Maturing a nanobody against a CD3324 family protein, step by step

The target is a CD3324 family protein from an uncultured Acetatifactor species, and the sequence shown may be only one domain of it: MSYINADIVLPKELIKEIQKYVNGVNLYIPKVPEAKRACSSYRLELSRRNREIYQLSLQGEKVSELAATYFLSEKSIYRILGEMKRR
The binder is a nanobody, a single antibody domain of 122 residues, and it starts as: QVQLVESGGGLVQAGGSLRLSCAASGRTSSILRIGWFRQAPGKERDIVAAITWSFDLTYYADSVKGRFTISRDNAKNTVYLQMNSLKPEDTAVYYCNANVKNFLSGGISKSWGQGTQVTVSS

Co-folded model of the target and the binder:
Amino acid sequence: MSYINADIVLPKELIKEIQKYVNGVNLYIPKVPEAKRACSSYRLELSRRNREIYQLSLQGEKVSELAATYFLSEKSIYRILGEMKRR
Amino acid sequence: QVQLVESGGGLVQAGGSLRLSCAASGRTSSILRIGWFRQAPGKERDIVAAITWSFDLTYYADSVKGRFTISRDNAKNTVYLQMNSLKPEDTAVYYCNANVKNFLSGGISKSWGQGTQVTVSS
């Protein structure tokens, strides 16, 4: 199995963002067509938002405040929290 | 504690452009998102656009989609609102707002700038 150190190929800021999701692992980055590549970047940003929402919820933040902060419905916040808890 | 200072307002003709700036200072690591709001005379303060502080997810009110763009410069802790194709109905005082995590008491608090006037003449 071959791998490339992220420090060599990725900017430090991107590494810090990746570390919000995974840390200390080997990560496969699939080859992506141009249209799917743009979609995958957006999904990564959504995943980061949802992780932040989950961490704030664990720290005691109210669903209503999370909804207002991120411009989501309370229903969406509950769905996000349920999905993050199962992971 | 977070302080916000708006700038870039002014008088423009319809069809013109302005760029508003919102410079954040203080405990900026506590910011969750920055939003631009506007208030026309006799009206409630309405959301215009917002951007998350730690990543690049944005929100736009329907009335400004395609005309306004929100962005952030992390090095300057500054959020911009690029307003293009301005209309007389965009005339308002524009306010920058931060939702800020309160580390000690918990909860999310809000910090507001003093506002900057945008006037669009026909």

Everything said here about structure and binding is inferred by computation, and none of it has been measured. Numbering runs sequentially along each chain, not by an antibody scheme.

The binding site on the target is mostly helical, with a short loop around G60 and E61 and another at F71. It mixes charged residues (E45, R48, R49, E52, E61) with greasy or aromatic ones (Y42, L46, L56, Y70, F71). In the starting model, the binder's CDR2 does much of the work. Its F55 lies against the target's R48, R49 and E52, its L57 sits among Y42, E45, L46 and R49, and its A50 and Y59 rest on F71. From CDR1, L32 contacts L56 and T69, while R33 reaches T69 and F71. From CDR3, N99 bonds to T69, K101 pairs with E61, and I108 contacts E61. Each step below is compared with the best design so far, called the reference.

The first step is G106S, in CDR3. G106 has no side chain and only grazes the target's E61. With G106S in place, the binder is predicted to outperform the reference, so S106 is carried forward. The new serine makes light contact with the target's Q59, G60 and E61. A small polar side chain probably suits this exposed, polar loop, though such slight contacts explain only part of the gain.

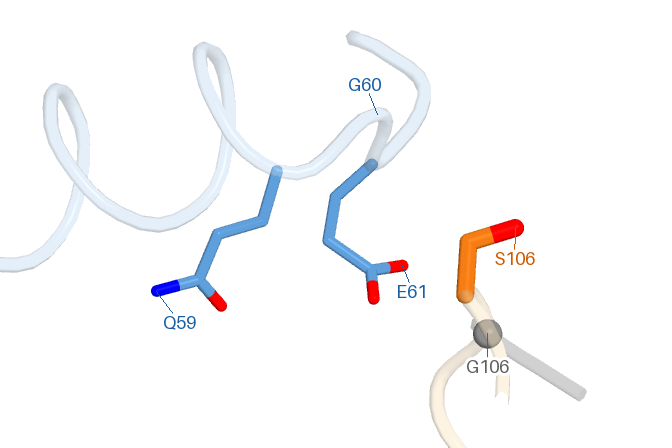
G106S in close-up, with the old side chain in gray, the new one in orange and the target's Q59, G60 and E61 in blue. Throughout, dashed lines are the polar contacts of just the one model drawn; the text counts only contacts that most of the models share.

Next comes N99L, also in CDR3. N99 hydrogen-bonds to the target's T69 and lies against it. Looking at N99L, the predicted binding verdict is strongly unfavorable, and the reference stays as it was. The model finds no dependable placement for the variant, so there are no new contacts to read. A likely reason is that leucine is bulkier and greasier than this spot beside T69 can take.

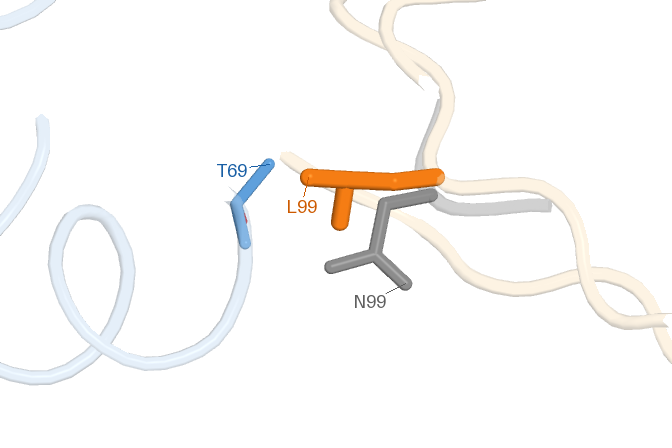
N99L laid onto the earlier design's pose, beside the target's T69.

The following step is L57F, in CDR2. L57 nestles among the target's Y42, E45, L46 and R49. Binding of this binder to the target, given L57F, is predicted to drop sharply, and L57 is kept. Again the modelled complex is not reliable enough to show where the new residue goes. Phenylalanine is also greasy, so polarity is not the obvious problem; its larger, flat ring may simply not fit with the surroundings this reference provides.

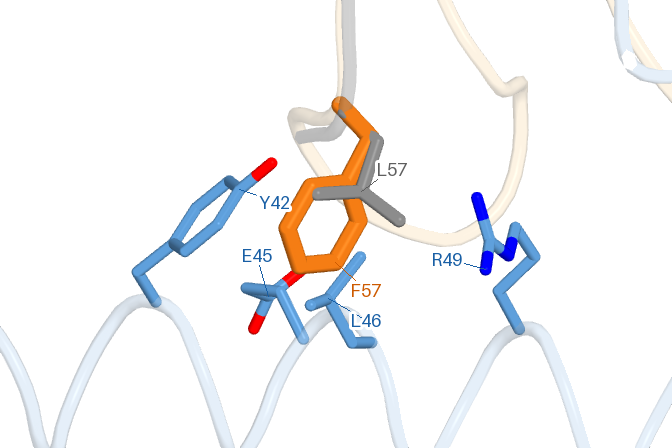
L57F laid onto the earlier design's pose, near the target's Y42, E45, L46 and R49.

F55W changes another CDR2 residue. F55 rests against the target's R48, R49 and E52. Predicted binding after F55W is much weaker, and the reference does not change. No trustworthy pose emerges. Tryptophan is aromatic too, so its extra size is the more likely trouble.

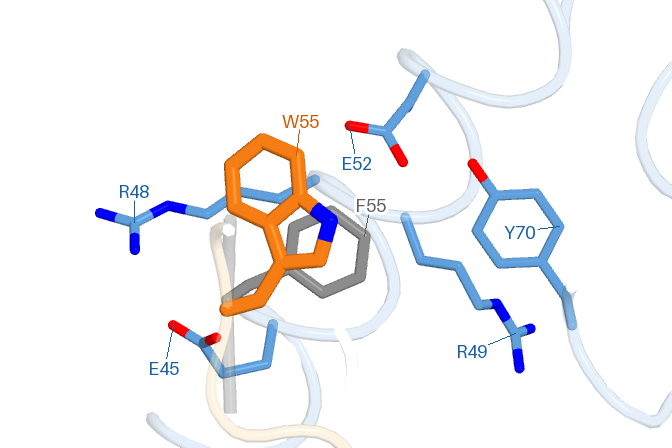
F55W laid onto the earlier design's pose, with the target's E45, R48, R49, E52 and Y70.

The next step combines two CDR2 mutations, F55K and L57F. The residues they replace are the F55 that lies on R48, R49 and E52, and the L57 that sits among Y42, E45, L46 and R49. Against the target, the double variant is expected to perform far worse than the reference, and neither mutation is kept. The model cannot settle how it would bind. F55K gives up an aromatic ring and brings a positive charge toward the target's R48 and R49, which may repel it, but the pair was made together and the blame cannot be divided.

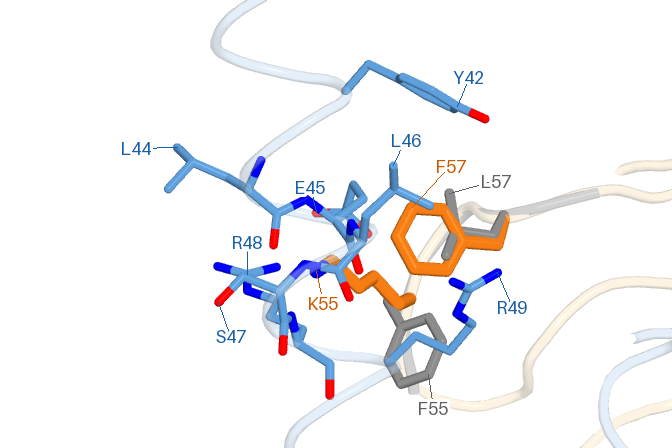
F55K and L57F laid onto the earlier design's pose, with the target's Y42, L44, E45, L46, S47, R48 and R49.

S54G is a small change next door to F55. S54 makes only a passing contact with the target's E52. Binding of the target by this binder is predicted to deteriorate after S54G, so S54 stays. The glycine has no lasting contact with the target. Losing so light a touch hardly accounts for the result; glycine also makes a loop more flexible, which may matter here.

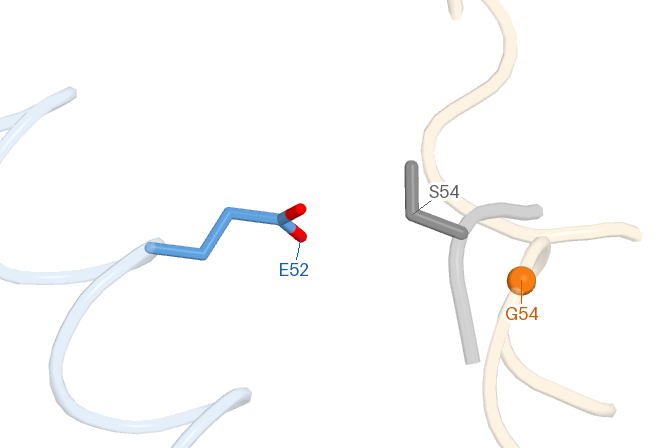
S54G in close-up, beside the target's E52.

Another pair follows: R33K in CDR1 and S54Q in CDR2. R33 uses its side chain to hydrogen-bond to the backbone of the target's T69, and it also lies against T69 and F71; S54 only brushes E52. With R33K and S54Q in place, the binder is predicted to underperform the reference by a wide margin, and both are dropped. No pose is firm enough to interpret. R33K keeps the positive charge, so charge loss is not the reason, and the contacts cannot say which mutation does the harm.

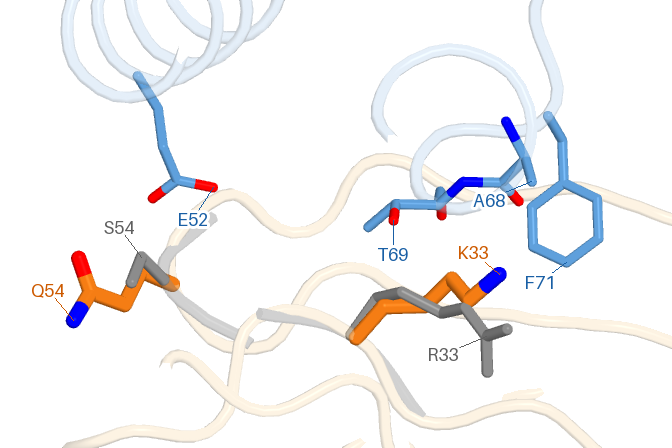
R33K and S54Q laid onto the earlier design's pose, with the target's E52, A68, T69 and F71.

R33S returns to that CDR1 position alone. The arginine it replaces has the contacts just described, with T69 and F71. Looking at R33S, the predicted binding verdict is strongly favorable, and S33 joins the reference. The serine still hydrogen-bonds to the backbone of T69 and still touches F71. Elsewhere, the binder's I108 now reaches T69, while N99 loses its hydrogen bond there. The likely reason is that a short polar side chain keeps the useful bond while taking up much less room than arginine.

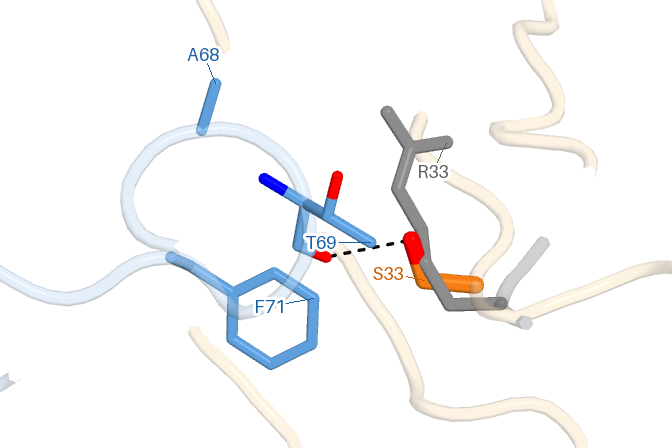
R33S in close-up, with the target's A68, T69 and F71.

F55Y adds a hydroxyl group to the ring that lies on the target's R48, R49 and E52. Binding of this binder to the target, given F55Y, is predicted to stay level, so F55 is retained. The tyrosine keeps the old contacts, also touches E45, and gains hydrogen bonds to E52 and to the backbone of R48. More bonds without a better result may mean that the hydroxyl pays for them by giving up its water.

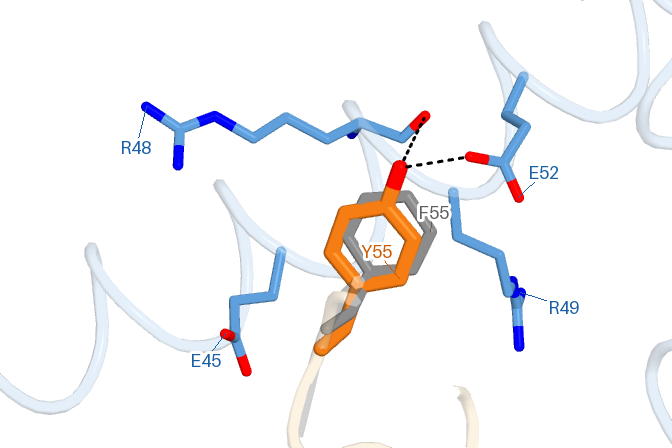
F55Y in close-up, with the target's E45, R48, R49 and E52.

The next step pairs L57F with Y59W, both in CDR2. L57 sits among the target's Y42, E45, L46 and R49, and Y59 rests on F71. Predicted binding after L57F and Y59W is stronger, and both mutations are carried forward. F57 touches the same four target residues as the leucine did, and W59 still covers F71. The larger aromatic surfaces may fill these greasy patches better. L57F alone fared badly earlier, but that reference still had R33 as well as Y59, so the change in its fortunes cannot be pinned on W59 alone.

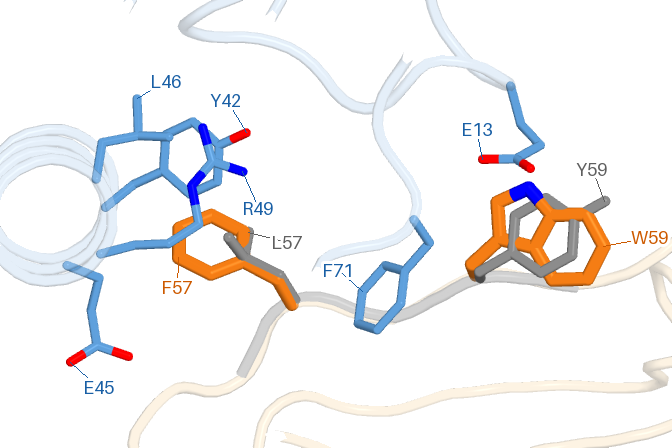
L57F and Y59W on the new pose with the old binder laid over it, showing the target's E13, Y42, E45, L46, R49 and F71.

N99A trims the CDR3 residue that, in the current reference, lies against the target's T69 without a hydrogen bond. Against the target, the N99A variant is predicted to perform on par with the reference, and N99 is kept. The alanine only grazes T69, and the backbone hydrogen bond from the binder's D56 to the target's E45 disappears. N99's side chain probably contributes little here, since a smaller one does about as well.

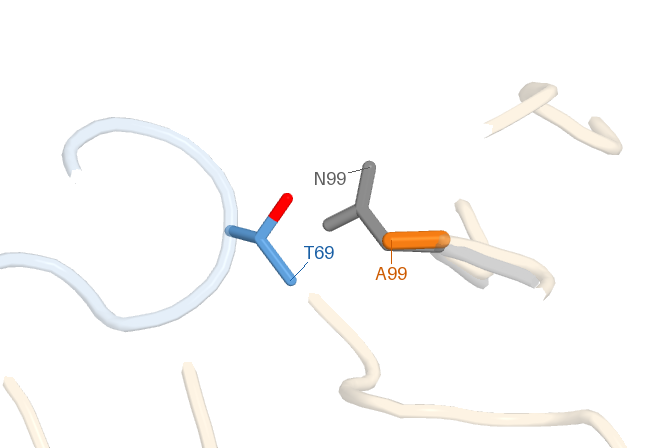
N99A in close-up, beside the target's T69.

W59A removes the ring that covers the target's F71. Binding of the target by this binder is predicted to deteriorate greatly after W59A, so W59 remains. The modelled complex loses its dependable shape. Alanine is too small to replace the broad aromatic contact with F71, which is the likely cause.

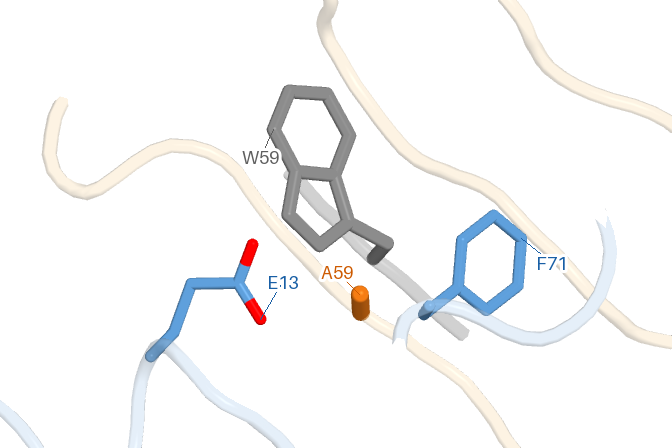
W59A in close-up, with the target's E13 and F71.

S33L tests a greasy residue in CDR1. S33 hydrogen-bonds to the backbone of the target's T69 and touches T69 and F71. With S33L in place, the binder is predicted to fall far short of the reference, and S33 is kept. The leucine lies against Y70 and F71, and the binder's I47 picks up F71. In exchange, L32 lets go of T69, T52 of F71 and I108 of E61. Leucine's side chain cannot make the hydrogen bond to T69, which probably costs more than the added greasy contact returns.

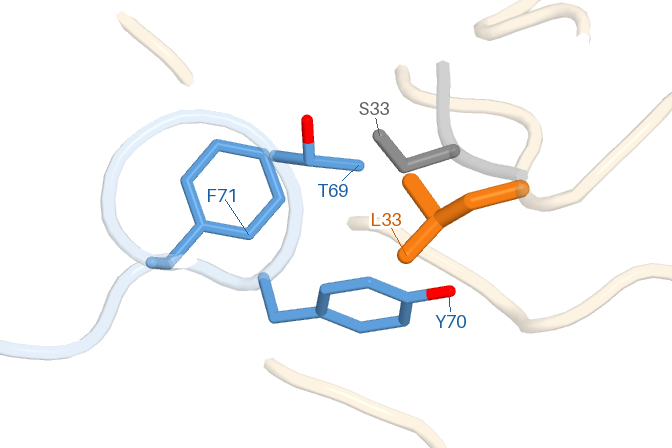
S33L in close-up, with the target's T69, Y70 and F71.

F57E puts a negative charge where F57 sits among the target's Y42, E45, L46 and R49. Looking at F57E, the predicted binding verdict is strongly unfavorable, and F57 stays. The model offers no reliable placement. Although R49 could in principle attract a glutamate, E45 would repel it, and the ring's contact with the greasy neighbors would be lost.

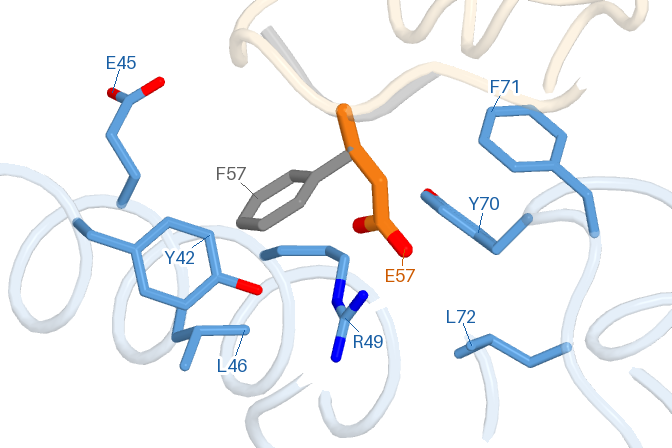
F57E laid onto the earlier design's pose, with the target's Y42, E45, L46, R49, Y70, F71 and L72.

F55V shrinks the CDR2 side chain that now contacts the target's E45, R48, R49 and E52. Binding of this binder to the target, given F55V, is predicted to drop, and F55 is kept. Valine touches only R48 and R49. The neighboring S54 gains hydrogen bonds to R48, through its own backbone, and to E52, but they do not make up the difference. The smaller, non-aromatic side chain likely covers too little of the helix.

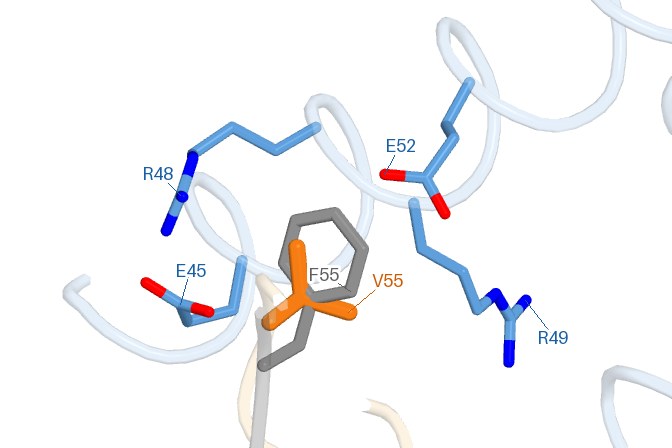
F55V in close-up, with the target's E45, R48, R49 and E52.

I51F enlarges a CDR2 residue that only lightly meets the target's F71. Predicted binding after I51F is much weaker, and I51 stays. No steady pose results, so the contacts do not explain the loss; a bulkier ring may disturb how the loop is packed.

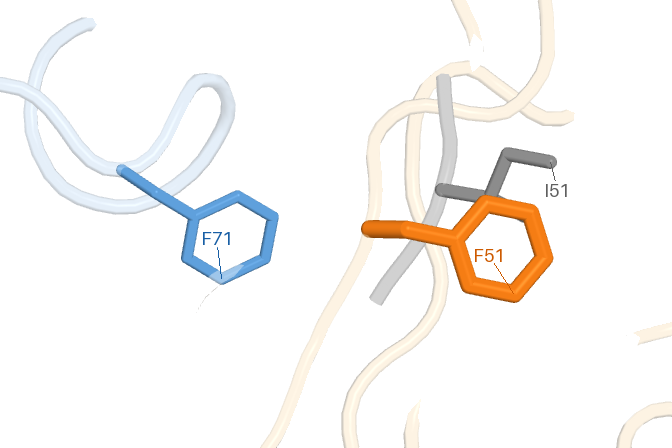
I51F in close-up, beside the target's F71.

The best design overall carries R33S, L57F, Y59W and G106S, and is predicted to bind far better than the start, with moderate certainty about its interface: QVQLVESGGGLVQAGGSLRLSCAASGRTSSILSIGWFRQAPGKERDIVAAITWSFDFTWYADSVKGRFTISRDNAKNTVYLQMNSLKPEDTAVYYCNANVKNFLSSGISKSWGQGTQVTVSS

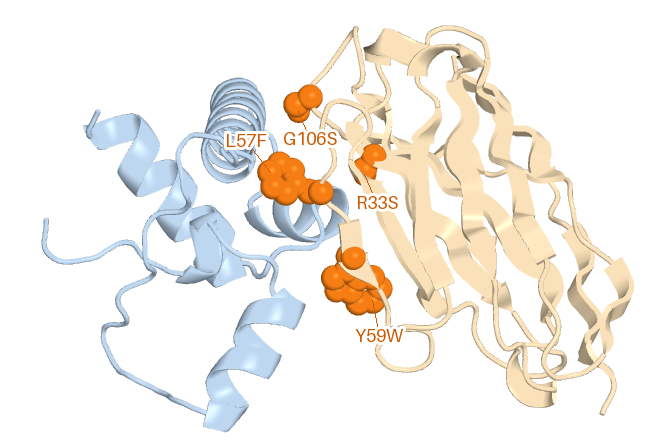
The whole final complex, with the target in pale blue, the binder in pale orange and the side chains that differ from the start as orange spheres.

What does this target want from a binder? The predictions favor a CDR2 that presents aromatic rings. Position 55 needs a ring of moderate size against the target's R48, R49 and E52: phenylalanine and tyrosine come out level, valine is worse, and tryptophan is much worse. Position 57 wants a greasy side chain among Y42, E45, L46 and R49, and glutamate should be avoided. Phenylalanine is favored there only in the later setting, together with W59. Position 59 needs a large ring over F71, since alanine fails badly, but whether tryptophan beats tyrosine was never tested separately.

In CDR1, position 33 favors a small polar residue that can hydrogen-bond to the backbone of T69; leucine is predicted to be poor, and arginine is well behind serine. In CDR3, position 99 tolerates asparagine or alanine but not leucine, and serine at 106 is preferred to glycine beside the G60 and E61 loop. Serine at 54 and isoleucine at 51 are best left alone, even though they touch the target little. Other contacts, such as L32 with L56 and T69 or I108 with E61, E65 and T69, appear in the final model, but no mutation tests them directly.